User: An arginine on a loop of this YhcH/YjgK/YiaL family protein touches both chains of a designed antibody Fv.

The target: MFASNIALAKKYDYLAEKFTKAYDWLANNDVTKMEDGRYDICDGVFALVQRYTTMPFEKARFEAHNDYFDIQYIAEGEESFGVALRSDCEVEEEKLENDCIFFKAPKFYTPVNLKKGDFVVVPPEEVHQPRAAYQGKEMPVVKVVVKVAVK

The starting Fv: VH: QVQLQQSGAEVKKPGESLKISCKGSGYNPDHVYIGWVRQMPGKGLEWMGIIDIEDSDTRYSPSFQGQVTISADKSISTAYMQWSSLKASDTAMYYCARAIIDYYSGYGGTEYHYFAIWGQGTMVTVSS VL: DIQMTQSPSTLSASVGDRVTITCRASQSIEYLLAWYQQKPGKAPKLLIYQVNTLQSGVPSRFSGSESGTEFTLTISSLQPDDFATYYCQQYYSPNTTFGQGTKLEIK

Here is the predicted structure of the unmutated complex.
Amino acid sequence: MFASNIALAKKYDYLAEKFTKAYDWLANNDVTKMEDGRYDICDGVFALVQRYTTMPFEKARFEAHNDYFDIQYIAEGEESFGVALRSDCEVEEEKLENDCIFFKAPKFYTPVNLKKGDFVVVPPEEVHQPRAAYQGKEMPVVKVVVKVAVK
Amino acid sequence: QVQLQQSGAEVKKPGESLKISCKGSGYNPDHVYIGWVRQMPGKGLEWMGIIDIEDSDTRYSPSFQGQVTISADKSISTAYMQWSSLKASDTAMYYCARAIIDYYSGYGGTEYHYFAIWGQGTMVTVSS
Amino acid sequence: DIQMTQSPSTLSASVGDRVTITCRASQSIEYLLAWYQQKPGKAPKLLIYQVNTLQSGVPSRFSGSESGTEFTLTISSLQPDDFATYYCQQYYSPNTTFGQGTKLEIK
Repeated sequence: MFASNIALAKKYDYLAEKFTKAYDWLANNDVTKMEDGRYDICDGVFALVQRYTTMPFEKARFEAHNDYFDIQYIAEGEESFGVALRSDCEVEEEKLENDCIFFKAPKFYTPVNLKKGDFVVVPPEEVHQPRAAYQGKEMPVVKVVVKVAVK
Repeated sequence: QVQLQQSGAEVKKPGESLKISCKGSGYNPDHVYIGWVRQMPGKGLEWMGIIDIEDSDTRYSPSFQGQVTISADKSISTAYMQWSSLKASDTAMYYCARAIIDYYSGYGGTEYHYFAIWGQGTMVTVSS
Repeated sequence: DIQMTQSPSTLSASVGDRVTITCRASQSIEYLLAWYQQKPGKAPKLLIYQVNTLQSGVPSRFSGSESGTEFTLTISSLQPDDFATYYCQQYYSPNTTFGQGTKLEIK
């Protein structure tokens, strides 16, 4: 599911092939049987398979990326995923060597609740809060983050 | 399933060089990270460094920077640690371990890691 | 460097006991903490990562928790196989550090 502003609607249309390869990889691989780590898909597209326990909302940080889209896919478990416009958020910490910027928790954000099979696509213009417990229920999650390079 | 096999124990004299190995087996992600941990006799665990075998991206603990060389040969799934001139204070057990990266701050190279699978260790004894 | 201070240094206990081992960080490390078990003459074994997530194959009698910069490993009912040295590790910093260890001995 892609949610954005109409001013950005065609900005990233040139990435269609990269997204197709990302979605095909997710459909063709049972990540619940794969080791955590990085899997290369094609030039500028790679998957990060992760296992963690969701955490209380106040411990989960808000972040954004400059050089990549995130496709965040839940293979097992449940997670609450916050989203906000980046322009509305205040920077807290930068880790640019990892293409990551952390933001102070915004006053206004949209929770997106994800279960097995669900995904969200996050452009550079959106701040997201991964790993938060859905309905306060901390639980194990198997997640894939597919990074799709903007360039 | 993933296993790490380290080279055998070494007895050396001060000033000698040494290269020890850590060979992995089993199915792996495209990027495999191997960390090195020292345990001096009767002491705790000390992180020495980490390497991505796929591209040889390497990070050293500040305490070990310039003291050892960490390298890899991806064609045989093997990481190495090398001393150019051993000291008696290098006497210790050396473990390699399969590191898992926590993607706490994006796709991060080798920064945020813990050690899921450990080799059996290589005892290095350096004495006159 | 982030210092990890374990307590106690040595703990004596009997099979069936509930034991706790504490690790204190010198600063906030958020959830980036792991626990390891090491038996004499053996390599360490990962027990817990991210404070409270059990590694595959680790018995459910092991658990982890946190309060501020204090982290706790709990064994709910001690088994003979659990007598070992336990280490915590922070991986919040690129220069990851271990606690000094807690030796759990049979009483």

How do they meet?

Model: That arginine, target R131, pairs with heavy-chain D102 and hydrogen-bonds to light-chain Y31, while CDR-H3 spreads across nearby strands and loops. Every structure and binding verdict here comes from computation, not experiment. Numbering is sequential along each chain.

User: Does the heavy-chain N28H variant show enhanced affinity over the starting design?

Model: No, predicted affinity is comparable. This CDR-H1 asparagine only grazes target E35, and histidine merely adds a brush with Y39. The start remains the incumbent, the best design so far, on which each variant is built.

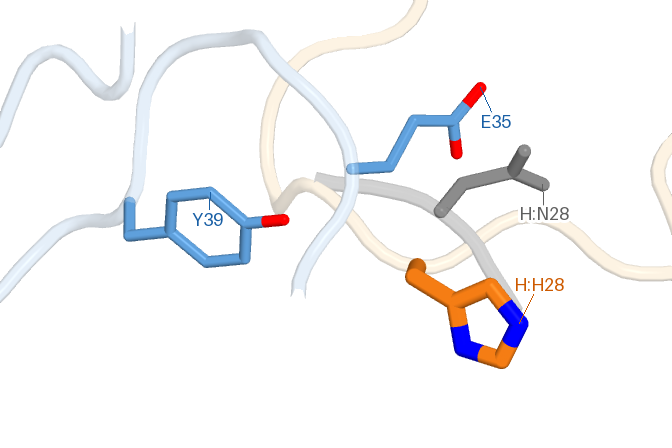
Heavy-chain N28H beside target E35 and Y39, with the old side chain gray, the new one orange and target residues blue. These views use one predicted model apiece and draw its polar contacts as dashes; the description keeps to bonds found in a majority of the models.

User: Where does heavy-chain Y104W stand relative to the incumbent?

Model: Level with it in predicted binding. In CDR-H3, tryptophan gives up tyrosine's hydrogen bond to target R61, still rests against F102 and reaches K95. The added packing may offset the loss.

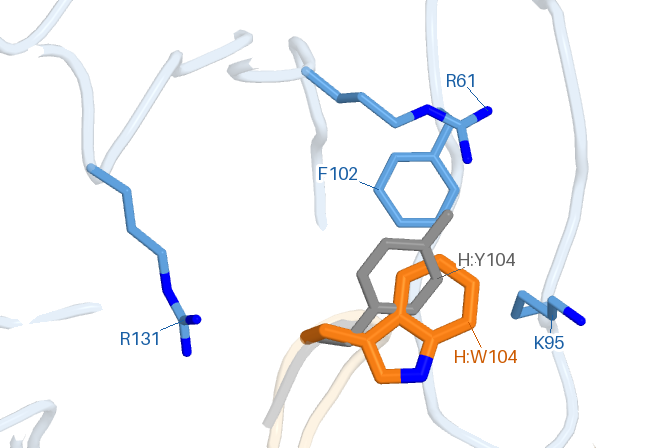
Heavy-chain Y104W among target R61, K95, F102 and R131.

User: Is binding impaired by heavy-chain N28R/Y112S/Y114D?

Model: Yes, severely, in the prediction. Arginine only skims target E35 and Y39. In CDR-H3, serine loses the hydrogen bond to target K95, and aspartate loses a faint contact with D36. Other residues of that loop also shed contacts, so the tyrosines may support its shape, though no single mutation can be blamed.

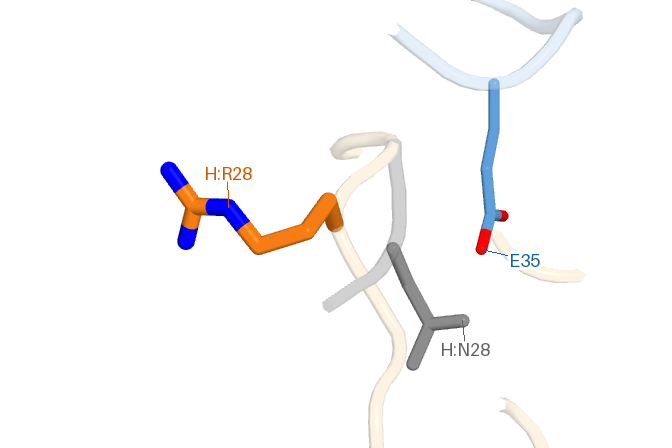
Heavy-chain N28R near target E35.

User: Might heavy-chain D30Y/D102Y/G106H be expected to bind more poorly?

Model: Yes, far poorer binding is expected. At heavy-chain position 30, tyrosine loses CDR-H1's hydrogen bonds to the backbone of target R38 and D40. In CDR-H3, the salt bridge to target R131 disappears, while histidine settles against N98. Three bulkier side chains may disturb the fit, but their effects cannot be separated.

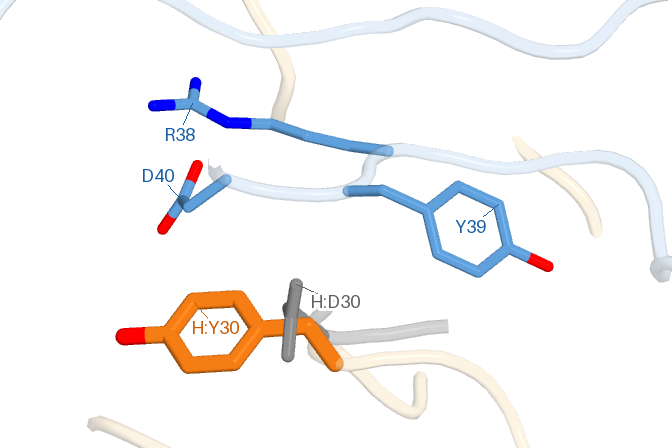
Heavy-chain D30Y beside target R38, Y39 and D40.

User: Does light-chain N52S enhance affinity?

Model: No, modelled affinity is comparable. This CDR-L2 asparagine scarcely reaches target T53 and E138, and serine makes no lasting contact, so there seems little to lose.

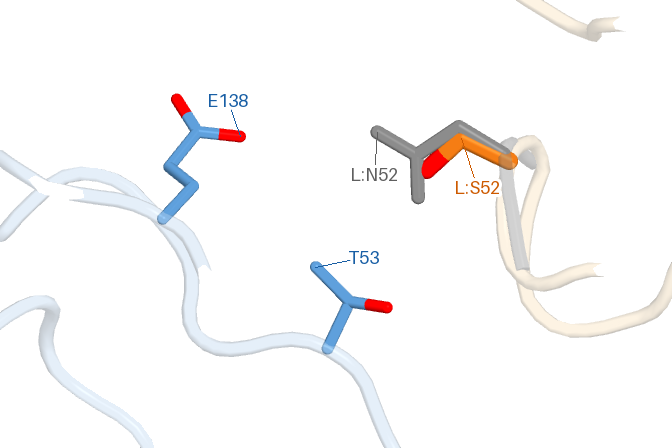
Light-chain N52S near target T53 and E138.

User: How does heavy-chain S105K compare with the incumbent?

Model: It is predicted to be level. Serine nestles against target K95, C100 and F102 and hydrogen-bonds to N98. Lysine forfeits all that and puts a positive charge near K95. Its CDR-H3 neighbours may compensate, as heavy-chain Y104 shifts onto target M55 and R131, and heavy-chain Y107 bonds to target R38.

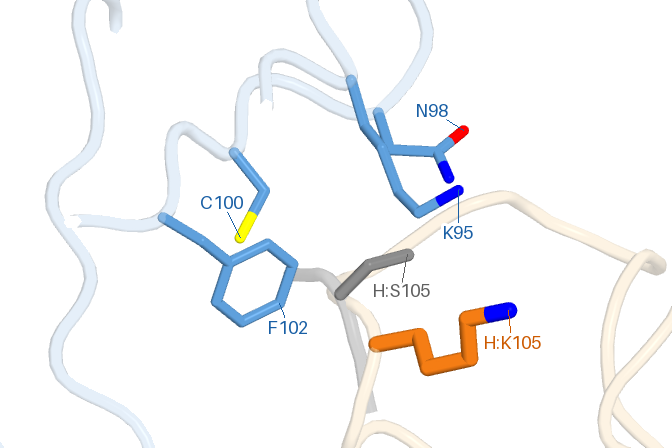
Heavy-chain S105K among target K95, N98, C100 and F102.

User: Does heavy-chain Y27K impair binding?

Model: No, predicted binding is preserved. The CDR-H1 tyrosine makes only a glancing contact with target E35, and lysine finds no steady partner, which suggests a peripheral position.

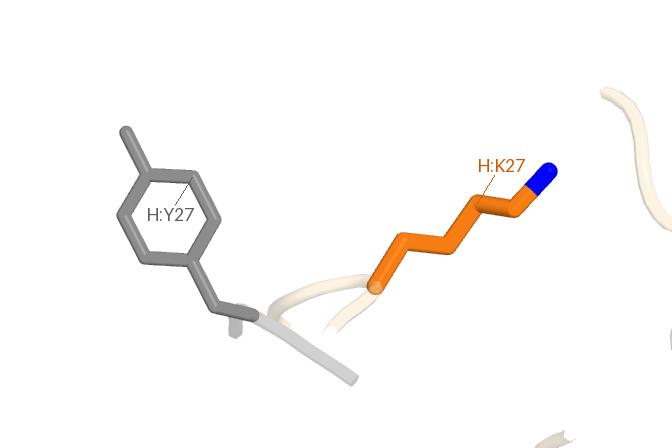
Heavy-chain Y27K, with no target residue close enough to be drawn.

User: Might light-chain E30D bind more poorly?

Model: No, similar binding is expected. Shortening this CDR-L1 acid reduces its salt bridge with target R61 to a faint touch. That pairing appears dispensable, perhaps because water competes well for both charges.

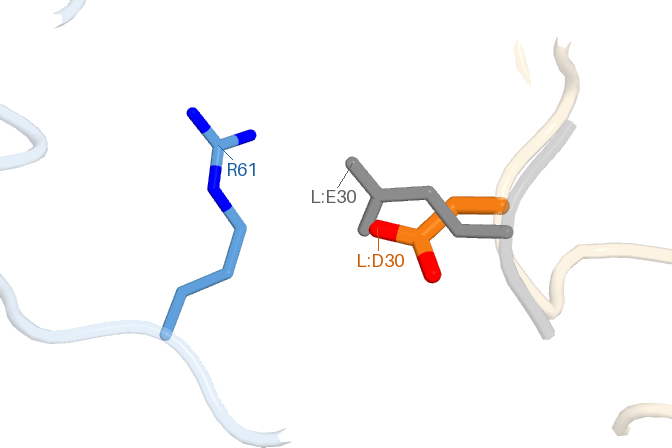
Light-chain E30D beside target R61.

User: Does the heavy-chain D102N variant show enhanced affinity?

Model: No, computed affinity is comparable. The neutral, similarly sized asparagine loses the salt bridge and just brushes target R131, and light-chain Y31 loses its hydrogen bond to that arginine. The negative charge itself seems unnecessary here.

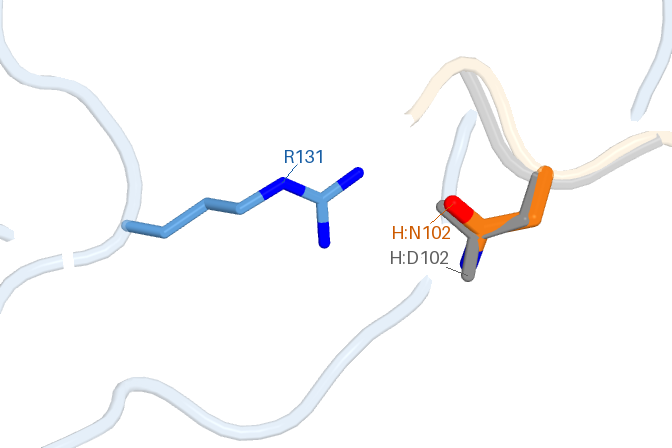
Heavy-chain D102N beside target R131.

User: Where does light-chain Q50F stand?

Model: Ahead in predicted binding, so it becomes the incumbent. The CDR-L2 glutamine lies against target Y52 and hydrogen-bonds to the backbone of T53. Phenylalanine drops that bond but covers Y52, M55 and R131. Heavy-chain Y104 also moves from target F102 onto M55 and R131, now bonding to the backbone of R61. A patch formed by tyrosine, methionine and the flat face of arginine plausibly suits an aromatic ring better than an amide.

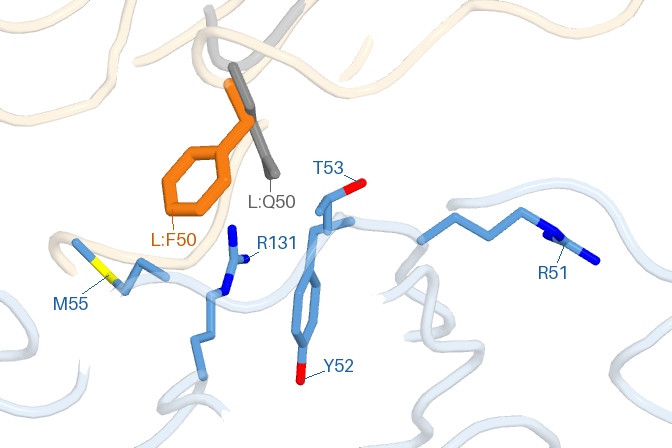
Light-chain Q50F among target R51, Y52, T53, M55 and R131.

User: Is binding impaired by light-chain T53S?

Model: No, it is preserved in the model. Serine keeps this CDR-L2 position's hydrogen bond to the backbone of target T53, but loses the bond to its side chain and the packing against Y52. The backbone bond may be enough.

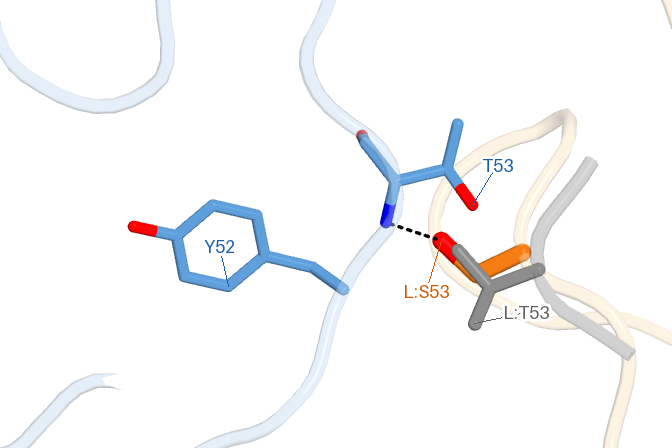
Light-chain T53S beside target Y52 and T53.

User: Would heavy-chain T110D be expected to weaken binding?

Model: No, better binding is expected, and the mutation is carried forward. Threonine has no stable target contact, whereas aspartate leans on target E97 and bonds through its own backbone to N98. Neighbouring heavy-chain G109 gains a backbone-to-backbone hydrogen bond with target E97. This closer fit of CDR-H3 against the target loop apparently outweighs bringing two acids together.

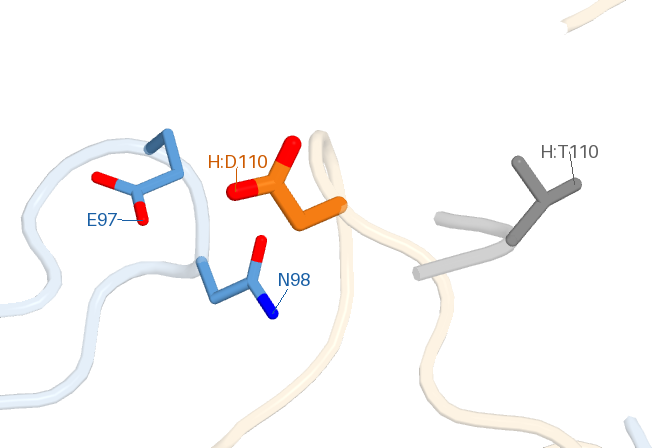
Heavy-chain T110D beside target E97 and N98, with the old binder laid onto the new pose.

User: Does heavy-chain Y104F enhance affinity over the incumbent?

Model: No, predicted affinity is comparable, so the incumbent stays. Removing the hydroxyl costs the hydrogen bond to the backbone of target R61, but the ring still sits against M55 and R131. The ring seems to matter more than its polar tip.

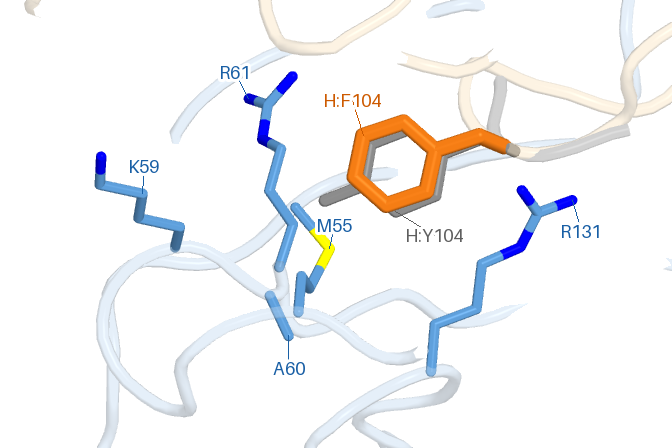
Heavy-chain Y104F among target M55, K59, R61 and R131.

User: Where does heavy-chain D102G stand relative to the incumbent?

Model: Far behind in predicted binding. Glycine loses the salt bridge to target R131 and keeps no steady contact. Heavy-chain Y103, Y104 and Y107 also lose contacts with target Q50, R61 and L48, respectively. Since asparagine is tolerated here, albeit in an earlier design, charge alone is an unlikely explanation. Glycine may leave CDR-H3 too flexible to position its rings.

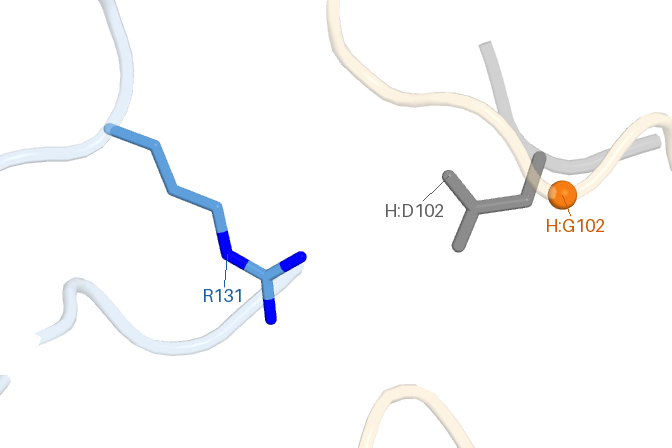
Heavy-chain D102G near target R131.

User: Is binding impaired by heavy-chain I53T/Y104F/E111W?

Model: Not at all; predicted binding is enhanced, and all three mutations enter the incumbent. Phenylalanine trades the bond to target R61's backbone for packing against that residue, while staying on M55 and R131. Heavy-chain positions 53, in CDR-H2, and 111, in CDR-H3, have no steady target contact before or after. Elsewhere, heavy-chain S105 and G106 gain hydrogen bonds to target K95 and N98, respectively, and the charge of heavy-chain D110 no longer crowds target E97. Y104F alone makes no clear difference, so the other mutations probably contribute indirectly, but the contacts do not show how.

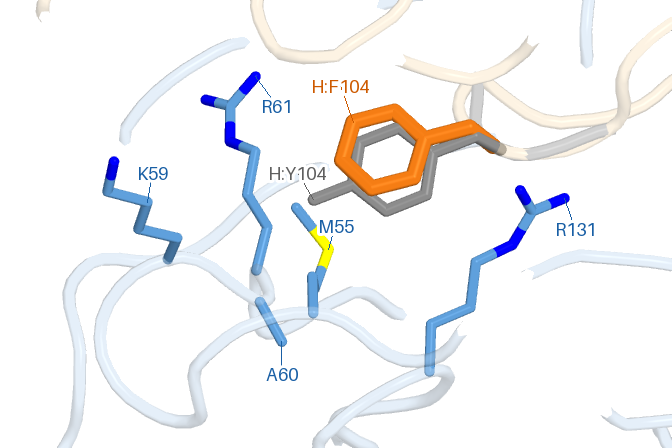
Heavy-chain Y104F, one of the three mutations, among target M55, K59, R61 and R131.

User: Might heavy-chain Y107F bind more poorly?

Model: No, similar binding is expected. The hydrogen bond to target R38 goes, but this CDR-H3 ring still lies against R38, F46 and L48, and its backbone still pairs with that of N98. Heavy-chain H31 also gains a bond to target D40. Again the hydroxyl looks optional.

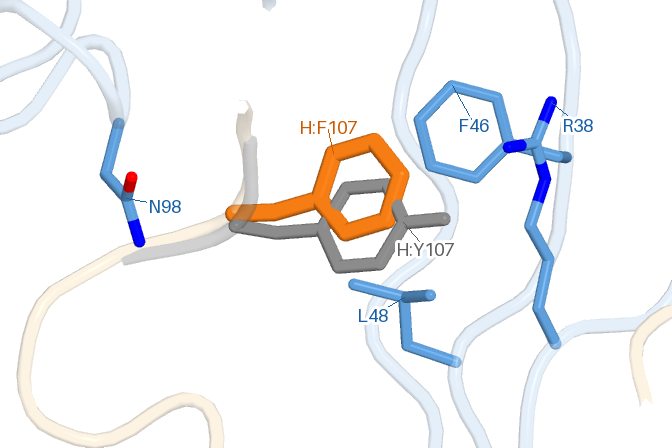
Heavy-chain Y107F among target R38, F46, L48 and N98.

User: Which design is best overall?

Model: The one combining light-chain Q50F with heavy-chain I53T/Y104F/T110D/E111W. It is predicted to bind far better than the start, and its interface is modelled with confidence.

Its sequence: VH: QVQLQQSGAEVKKPGESLKISCKGSGYNPDHVYIGWVRQMPGKGLEWMGIIDTEDSDTRYSPSFQGQVTISADKSISTAYMQWSSLKASDTAMYYCARAIIDYFSGYGGDWYHYFAIWGQGTMVTVSS VL: DIQMTQSPSTLSASVGDRVTITCRASQSIEYLLAWYQQKPGKAPKLLIYFVNTLQSGVPSRFSGSESGTEFTLTISSLQPDDFATYYCQQYYSPNTTFGQGTKLEIK

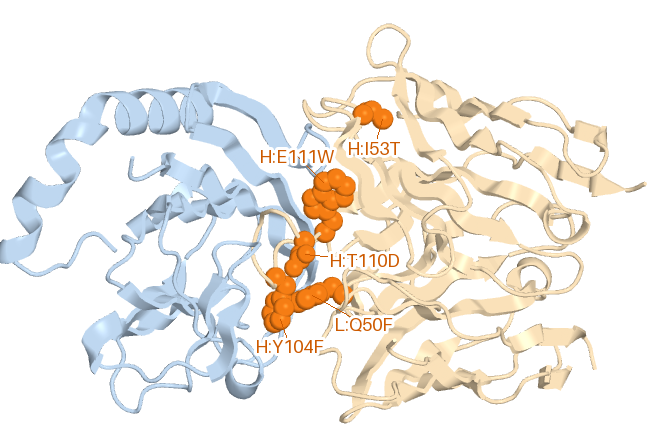
The whole final complex, with the target pale blue, the binder pale orange and side chains that differ from the start as orange spheres.

User: What does this target want from a binder?

Model: The predictions favor aromatic rings on the patch around target Y52, M55 and R131, supplied by light-chain F50 and heavy-chain F104. Another ring, at heavy-chain 107, covers target R38, F46 and L48. Tyrosine or phenylalanine serves at either heavy-chain position.

They also favor backbone hydrogen bonds between CDR-H3 and target E97 and N98, helped by aspartate at heavy-chain 110. Heavy-chain P29 and D30 line the target strand around Y39, and heavy-chain Y103 meets target L48 and Q50, though none of these three is tested alone. The salt bridges to target R61 and R131 can each be spared, but heavy-chain 102 appears to need a compact side chain such as aspartate or asparagine.

The predictions argue against glycine at that position, and against the heavy-chain combinations D30Y/D102Y/G106H and N28R/Y112S/Y114D. All three cost contacts beyond the mutated residues, which suggests preserving the shape of CDR-H3 while improving its packing.